# Antibody substitutions against Drosophila mRpL10

The target is large ribosomal subunit protein uL10m (mRpL10) from Drosophila melanogaster.

Target sequence: RGKINIQRPKAPHYERARVVAVTQPKYPELPKAKSCFKTRAERTQQQQENPYNEIIAREVRNWLDHSRLVAFFHLSSITADDIFRVRVQLHKQNLHLKSYGSKIIEQAVKNTRYEAIVPLFHSNHCIVFSPDPEKTAALLRIVRRVPQMVLLGGIVEETMLSRNQLVAYAQMPGLHAVQAQLVQTLSQAPGHLIQQLQAHQNSFVQVLDVHAKNQMNEETPKST

Starting antibody Fv, numbered sequentially along each chain: VH: EVQLVQSGAEVKKPGESLKISCKGSGYSFTSYWIGWVRQMPGKGLEWMGIIYPGDSDTEYSPSFQGQVTISADKSITTAYLQWSSLKASDTAMYYCARGYDIFDGYFDYWGQGTLVTVSS VL: DIVMTQTPLSSPVTLGQPASISCRSSQSLVYSDGNTYLSWLQQRPGQPPRLLIYEISNRFSGVPDRFSGSGAGTDFTLKISRVEAEDVGVYYCMQATQFPYTFGGGTKVEIK

The predicted pose of the binder on its target:
């Protein structure tokens, strides 16, 4: 599994491996394509209790706690070069592709609200984390070009979403576009229906006013 | 209502540059793909490429990679198709079209087309 | 590249009678998510294409119910139950399952 040490964010194992690599013989080299494929022995080894499992489980827990977007994928056979390209594309959008053993994920979510995700990891899988839920659209665009990654579902703002719900969430326009669509819809209403919608229009205006104030209070500078 | 309005017909000579436009209105321009499709005289449709104006994510058909540049200016809700050096074989009708799904699975609204004629 | 083959190339039809257009892909259009990204377009004479059917069988907004799509895998069909005068034009199938997106060669529907 896995791959190049640079794929792991600031794991203690990665930092230590760099120091050890300077002072010790090189680790065994495997063909890149084969290193992406988990063997039966590697699965068995991951089932064993060892101290690195808890360190990695803490890493997973930390990602879950600090990510407003989490997406789960089934992963078919894919070369090391292809998965690396995908990881780089995702990283440019602040999307972090990770893969962990099922035992480690069980340890990470044990006694948490996320225990329900454990069945997703019975097969070969990967997870994408991001602090930016608005990047859901970018995530789905990138993986649409990667048929080896099949979306299973996700978590957005601590709400579990099915595959179809996550796709629908990604297609929602930004807050400004939603406001424009509401105004456009009300403008097209039939005359007598307009009177029936007037109470809802006052409610919508209140919602839009609160939303506009929230947008004004948020700093939304874009370099471009 | 959703509209894609393209720039007018062009008559050019081989070797000249050209930039044609597609202005979208009536929807959130940055939330939908814009694709470009070529139709040679008397021929069928050819997909040239797509752009997501929200972040300028762009994909080209291999047949057109390096031949054209697709771009967008989201401040004026306009997508562009650009040649640095036209060839007589570029004579065709060019359509822009909006991708309905975030996955760009089909094109729901089409521009009226821009006829480009390249002759010496 | 996925090759899309349409038959017939031309379909002269008596007004009010059905028309059937076939589209065959060189490989399955079922994507790994289980969806099939096949659509049908209509191009009336002198007009841009317009969307009729998406994902095999779903009619786009404003498309009359005389248009229907069916099929699976590599074989797809567009049917017009009763051809009307405004249905004259060229019909294209299109796949968006993988890049590059490709179109069928077109089928001309005309009134005989």
């Amino acid at each position: 599994r896995g791959k190049i040490n640079i794929q792991r964010p600031k794991a203690p194992h990665y930092e230590r491996a760099r120091v050890v690599a300077v002072t010790q013989p090189k680790y065994p080299e495997l063909p890149k394509a084969k290193s992406c494929f988990k063997t039966r022995a590697e699965r068995t080894q991951q089932q064993q209790e060892n101290p690195y499992n808890e360190i990695i489980a803490r890493e997973v827990r930390n990602w879950l706690d600090h990510s407003r977007l989490v997406a789960f994928f089934h992963l078919s056979s894919i070369t090391a070069d292809d998965i690396f390209r995908v990881r780089v594309q995702l990283h440019k959008q602040n999307l972090h592709l990770k893969s962990y053993g099922s035992k480690i994920i069980e340890q990470a979510v044990k006694n948490t609200r996320y225990e329900a995700i454990v069945p997703l990891f019975h097969s070969n899988h990967c997870i994408v984390f991001s602090p930016d839920p608005e990047k859901t659209a970018a995530l789905l665009r990138i993986v649409r070009r990667v048929p080896q990654m099949v979306l299973l579902g996700g978590i957005v703002e601590e709400t579990m979403l099915s595959r179809n719900q996550l796709v629908a969430y990604a297609q929602m326009p930004g807050l400004h576009a939603v406001q424009a669509q509401l105004v456009q819809t009300l403008s097209q209403a039939p005359g007598h229906l307009i009177q029936q919608l007037q109470a809802h229009q006052n409610s919508f205006v209140q919602v839009l006013d609160v939303h506009a104030k929230n947008q004004m209070n948020e700093e939304t500078p874009k370099s471009t | 209502e959703v509209q894609l309005v393209q720039s007018g017909a062009e008559v050019k000579k081989p070797g000249e540059s050209l930039k044609i436009s597609c202005k979208g209105s009536g929807y959130s321009f940055t939330s939908y793909w814009i694709g470009w499709v070529r139709q040679m005289p008397g021929k069928g449709l050819e997909w040239m490429g797509i752009i997501y104006p929200g972040d300028s994510d762009t994909e080209y058909s291999p047949s057109f990679q390096g031949q054209v540049t697709i771009s967008a200016d989201k401040s004026i809700t306009t997508a562009y198709l650009q040649w640095s050096s036209l060839k007589a074989s570029d004579t065709a009708m060019y359509y822009c079209a909006r991708g309905y799904d975030i996955f760009d699975g089909y094109f729901d609204y089409w521009g009226q087309g821009t006829l480009v004629t390249v002759s010496s | 590249d996925i090759v899309m083959t349409q038959t017939p190339l031309s379909s002269p039809v008596t007004l009010g009678q059905p028309a059937s257009i076939s589209c065959r892909s060189s490989q399955s259009l079922v994507y790994s998510d289980g969806n099939t990204y096949l659509s049908w377009l209509q191009q009336r004479p002198g007009q841009p294409p317009r969307l009729l059917i998406y994902e095999i069988s779903n009619r786009f907004s404003g498309v009359p119910d005389r248009f229907s799509g069916s099929g699976a895998g590599t074989d797809f069909t567009l049917k017009i139950s009763r051809v009307e005068a405004e249905d004259v034009g060229v019909y294209y199938c299109m796949q968006a399952t993988q890049f590059p997106y490709t179109f069928g060669g077109g089928t001309k529907v005309e009134i005989k």

All structures and changes in binding described here are computational predictions, and none has been checked by experiment.

## The CDR-H3 loop and the VL loops

The first candidate, VH D101L + VL D33Q, is expected to be a weaker binder than the starting design, which remains the parent. The substitutions remove a negative charge from each of CDR-H3 and CDR-L1. Neither antibody can be placed reliably on the target, so contacts cannot explain the difference.

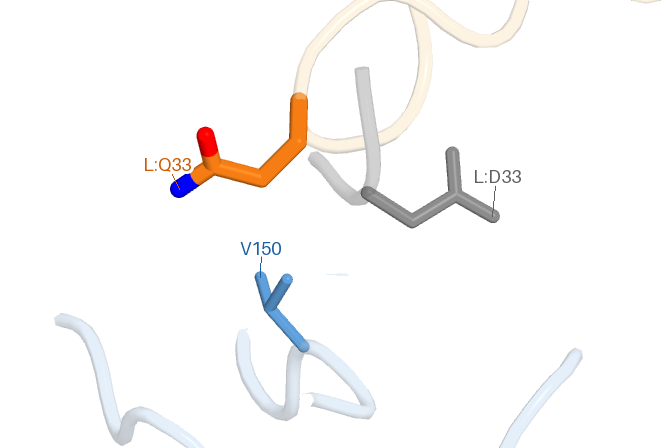
VL D33Q near target Val150, with the parent overlaid on the new pose, the old side chain gray, the new one orange and the target blue. The close-ups each come from a single predicted structure, whose polar contacts are dashed; only those that persist from model to model count as bonds in the text.

With VH F103W + VH D104G + VL I56V, the modelled interaction gets stronger, and this candidate becomes the parent. A defined pose emerges, with VH Trp103 in CDR-H3 lying against target Arg144. A broad indole ring suits arginine's flat, charged end. Neither VH Gly104 nor VL Val56, in CDR-L2, makes lasting contact, but the gain cannot be assigned to any one substitution.

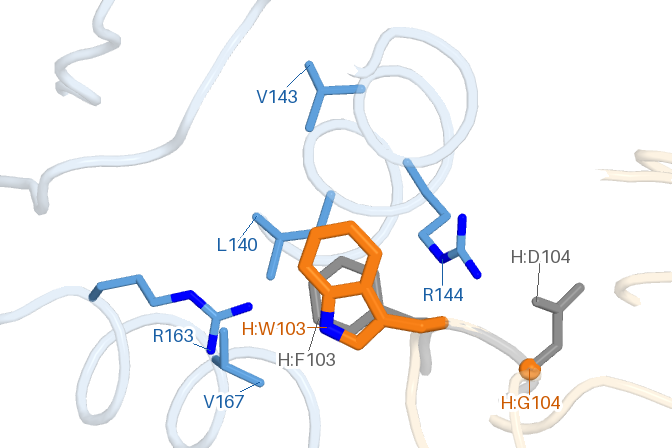
VH F103W + VH D104G beside target Leu140, Val143, Arg144, Arg163 and Val167.

VH I102N + VL D33Y makes the modelled interaction far weaker and is dropped. In the parent, VH Ile102 rests against target Ala137, Leu140 and Gln171, while VL Asp33 forms a salt bridge with target Arg163. The candidate has no dependable pose. Polar asparagine probably suits that largely nonpolar patch poorly, and tyrosine cannot replace the charge pair. Either could account for the loss.

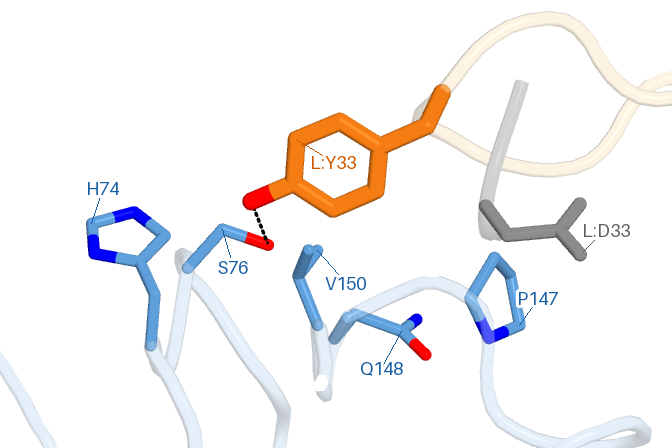
VL D33Y near target His74, Pro147, Gln148 and Val150, with the parent overlaid.

Predicted binding is essentially unchanged by VH D101E + VH G104T, so the parent stays. VH Asp101 only grazes target Gln171, and in a shifted pose the longer glutamate also brushes target Val167. The threonine just reaches target Arg144. Such marginal contacts apparently add little.

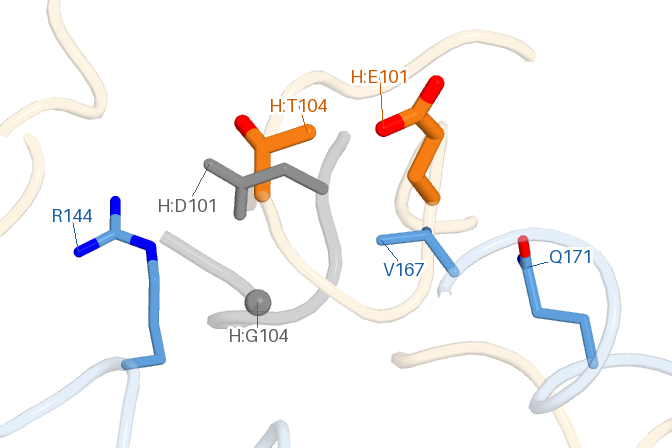
VH D101E + VH G104T with target Arg144, Val167 and Gln171.

VH I102F + VH G104S is expected to be a stronger binder and takes over as parent. The phenylalanine keeps isoleucine's contacts with target Leu140 and Gln171, loses Ala137, and adds Arg141, Val167 and Ala170. VH Ser104 lightly touches target Arg144, and the pose shifts so that VL Tyr31 and VL Tyr37 settle against that arginine too. This comparison alone cannot say which substitution helps.

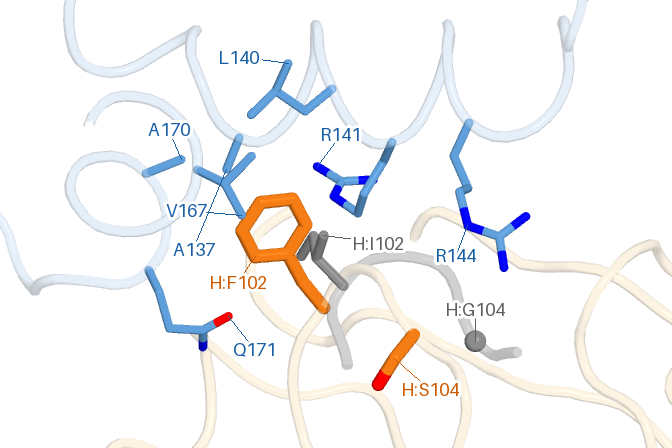
VH I102F + VH G104S among target Ala137, Leu140, Arg141, Arg144, Val167, Ala170 and Gln171.

After VH F102L + VH S104T, the modelled interaction is about as strong as before, and neither substitution is kept. The leucine covers target Ala137, Leu140, Arg141 and Gln171, with a backbone hydrogen bond to the last. Threonine, like serine, skims target Arg144. As the pose moves, VH Asp101 meets target Gln171, and VL Asp33 trades its salt bridge to target Arg163 for a backbone hydrogen bond. Gains and losses may cancel.

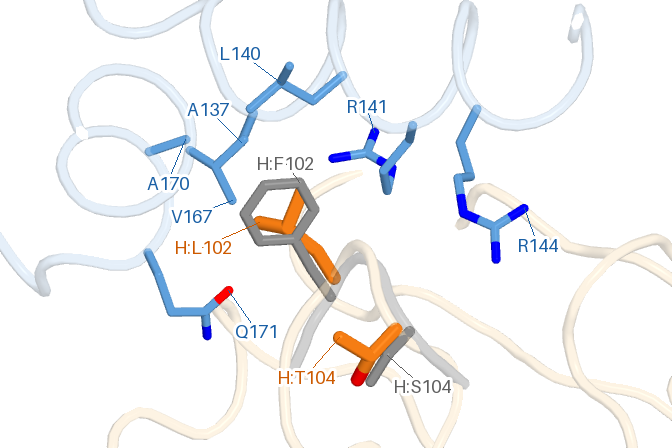
VH F102L + VH S104T with target residues including Ala137, Leu140, Arg141, Arg144 and Gln171.

## CDR-H1 and CDR-H3 around target Gln171

VH Y32Q, in CDR-H1, probably weakens the modelled interaction and is left behind. The tyrosine makes glancing contact with target Gln171, whereas glutamine finds no steady partner. The shifted pose adds backbone hydrogen bonds from VH Gly26 and VH Ser28 to target Asn202, and from VH Ser104 to target Arg144, so the contacts do not clearly explain a decline.

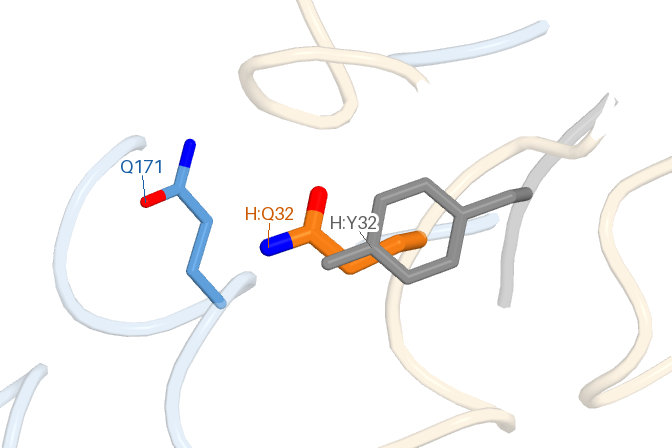
VH Y32Q beside target Gln171.

VH F102I + VH S104T + VH G105A is expected to bind about as well as the parent, which is retained. Isoleucine regains target Ala137 but gives up Arg141, Val167 and Ala170. In an altered pose, VH Thr104 leaves target Arg144 to hydrogen-bond with the target's Arg1 backbone and Lys3, while VH Ala105, like the glycine, has no regular contact. VH Ser31 and VH Tyr32 gain target Gln171 and Thr224 respectively, but VL Tyr37 loses target Arg144.

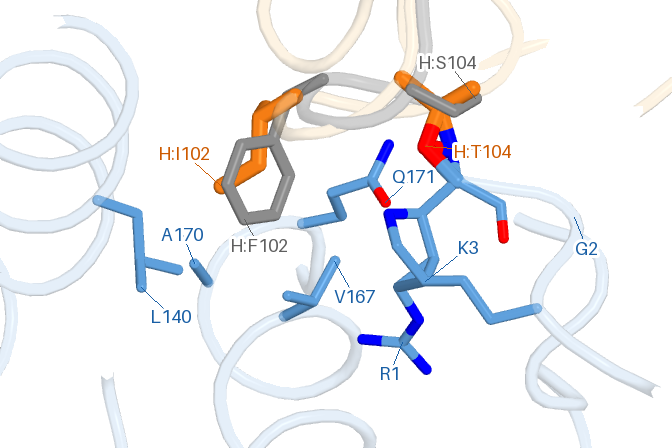
VH F102I + VH S104T with target Arg1, Lys3, Leu140 and Gln171, the parent superimposed.

VH F102I alone strengthens the modelled interaction and gives the new parent. Isoleucine again sits against target Ala137, Leu140 and Gln171, and a shift brings VH Asp101 against target Val167. Although phenylalanine reaches more of the surface, the compact branched side chain seems to fit better.

This candidate differs from the parent that had VH Gly104 only by VH G104S, which isolates serine as beneficial. Its contact is faint, so it may act through loop shape. The comparison with the preceding candidate also suggests that VH S104T + VH G105A offsets isoleucine's advantage.

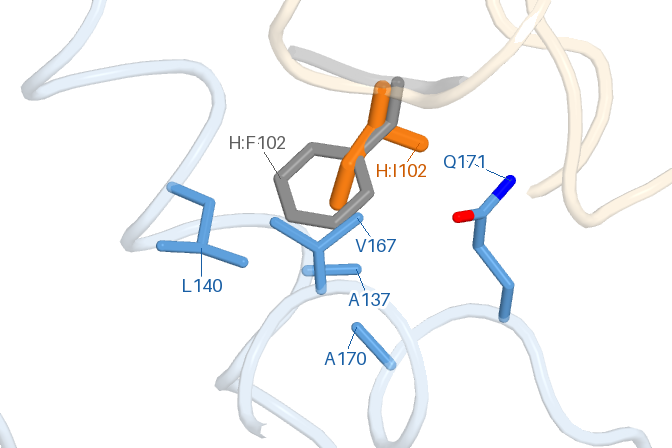
VH F102I against target Ala137, Leu140, Val167, Ala170 and Gln171, with the parent overlaid.

## CDR-H2 and the surrounding loops

VH E59D + VH S104T is expected to be a slightly weaker binder and is not adopted. In CDR-H2, VH Asp59 preserves glutamate's salt bridge to target Arg145 and also rests against that residue. VH Thr104 still only brushes target Arg144. The shorter acid may pair less comfortably, but no lost contact explains the dip.

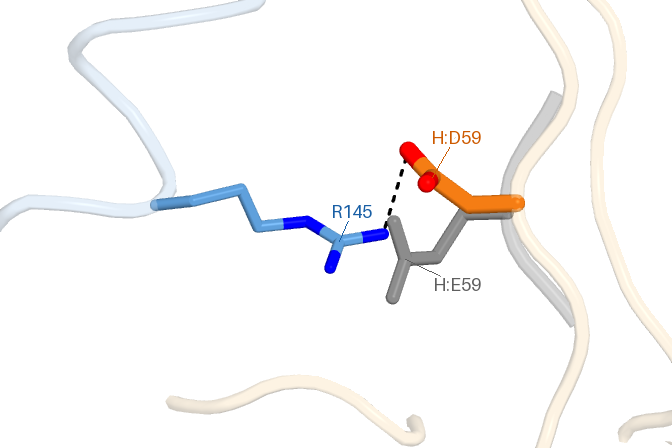
VH E59D beside target Arg145, with the parent overlaid.

The modelled interaction gets much weaker with VH I50E + VH S104T + VL S32W, so the parent stands. VL Ser32 touches target Pro147 and hydrogen-bonds to its backbone. Tryptophan loses that bond while spreading onto target Val150, Leu151 and Arg163. The pose shifts: VH Trp103 loses target Val143 and Arg163, and VH Asp101 loses target Val167, although VH Glu1 reaches target Gln188 and His192.

VH Thr104 remains peripheral, and neither residue at VH position 50 holds a target contact. The added bulk may displace CDR-H3, or the new glutamate may disturb the antibody's own packing.

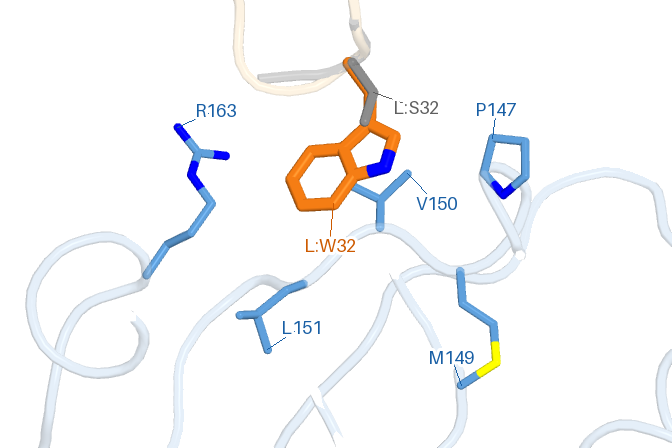
VL S32W among target Pro147, Val150, Leu151 and Arg163, with the parent superimposed.

VH W33D + VH Y52E + VH Y100W is expected to be a far weaker binder and is discarded. In the parent, VH Trp33 and VH Tyr52 both lie against target Arg141, and VH Tyr100 grazes target Gln171. The candidate cannot be positioned with confidence. Acids might seem natural partners for arginine, but VH Asp55 and VH Asp57 already pair with this one. Losing its aromatic neighbours plausibly costs more than extra charge returns, though VH Trp100 could also contribute.

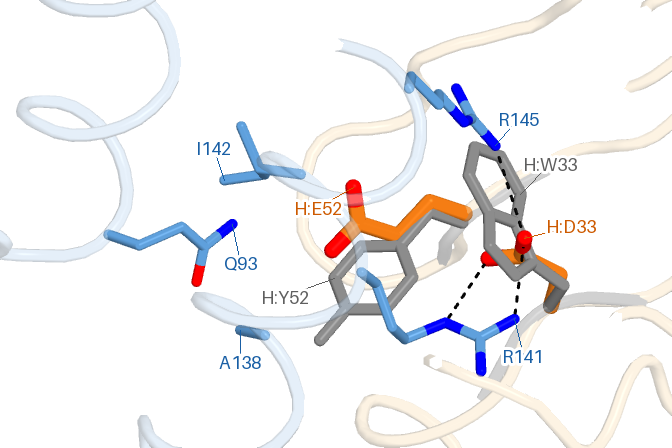
VH W33D + VH Y52E near target Ala138, Arg141, Ile142 and Arg145, with the parent overlaid.

## CDR-L2, CDR-H1 and VH position 104

VH S104T + VL E55D leaves predicted binding about level and is not carried forward. Neither acid at VL position 55 engages the target steadily, and threonine keeps serine's light touch on target Arg144. VH Trp103 loses contact with target Arg163 at no evident cost.

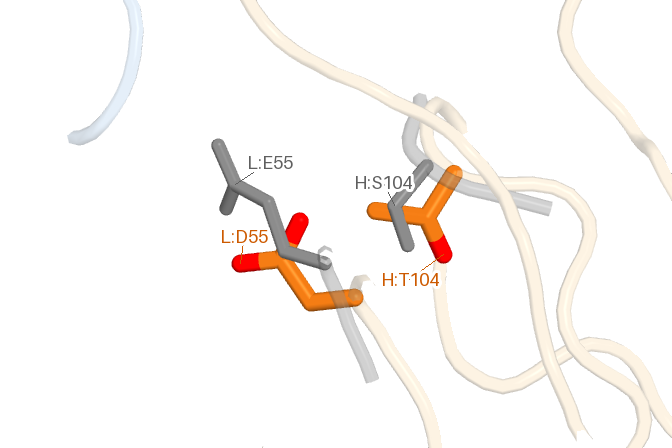
VH S104T + VL E55D, with no target residue near enough to draw.

With VH Y32F + VH S104T, the modelled interaction hardly changes in strength, and the parent is kept. Lacking the hydroxyl, VH Phe32 meets target Ser203 instead of Gln171, while VH Thr104 skims target Arg144 and His211. VH Arg98 and VH Tyr100 gain hydrogen bonds to target Gln206, perhaps balancing lost CDR-H3 contacts with target Val167 and Arg163.

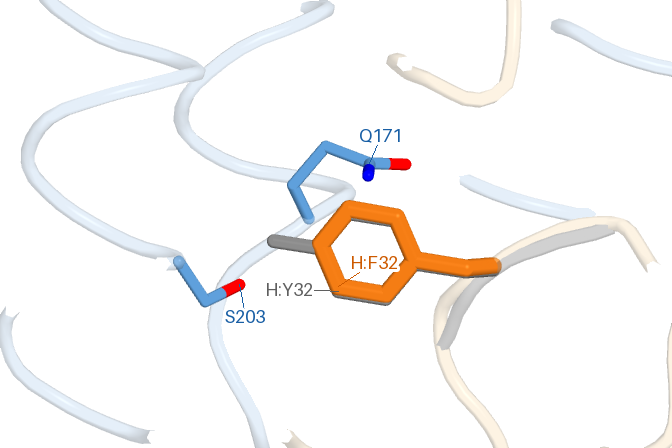
VH Y32F with target Gln171 and Ser203, the parent superimposed.

## The whole interface

The best design carries VH F103W + VH D104S + VL I56V relative to the start. It is expected to be a far stronger binder, and its interface is confidently modelled.

Final sequence: VH: EVQLVQSGAEVKKPGESLKISCKGSGYSFTSYWIGWVRQMPGKGLEWMGIIYPGDSDTEYSPSFQGQVTISADKSITTAYLQWSSLKASDTAMYYCARGYDIWSGYFDYWGQGTLVTVSS VL: DIVMTQTPLSSPVTLGQPASISCRSSQSLVYSDGNTYLSWLQQRPGQPPRLLIYEVSNRFSGVPDRFSGSGAGTDFTLKISRVEAEDVGVYYCMQATQFPYTFGGGTKVEIK

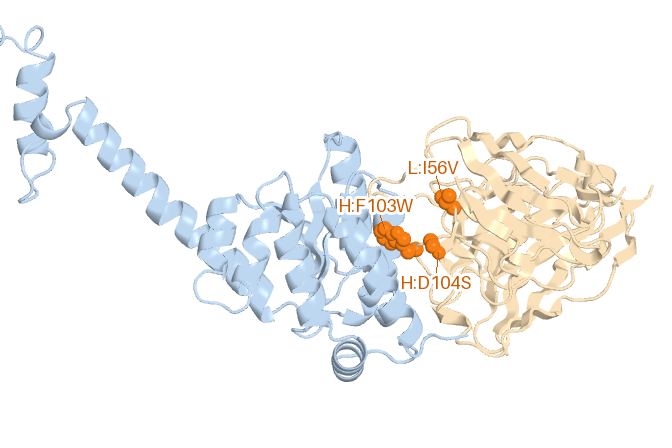
The final complex, with the target pale blue, the binder pale orange and side chains that differ from the start as orange spheres.

The predictions favor a hydrophobic CDR-H3 tip: isoleucine at VH 102 against target Ala137 and Leu140, and tryptophan at VH 103 among target Leu140, Val143, Arg144, Arg163 and Val167. At VH 104, serine is preferred to glycine, and threonine shows no clear advantage.

Around that tip, the models meet the target's arginines with both rings and acids. Target Arg141 takes VH Trp33, Tyr52, Asp55 and Asp57, while target Arg145 takes VH Asp57, VH Glu59 and VL Phe99. Target Arg144 lies against VL Tyr31 and Tyr37 and bonds to the CDR-L3 backbone, and target Arg163 pairs with VL Asp33. Small, polar VL Ser32 suits the backbone of target Pro147.

The predictions disfavor combinations that put a polar residue at VH 102, remove the charge at VL 33, add bulk at VL 32 or charge at VH 50, or replace the rings around target Arg141 with acids. Each of these was tested alongside other substitutions, so its individual cost remains an inference.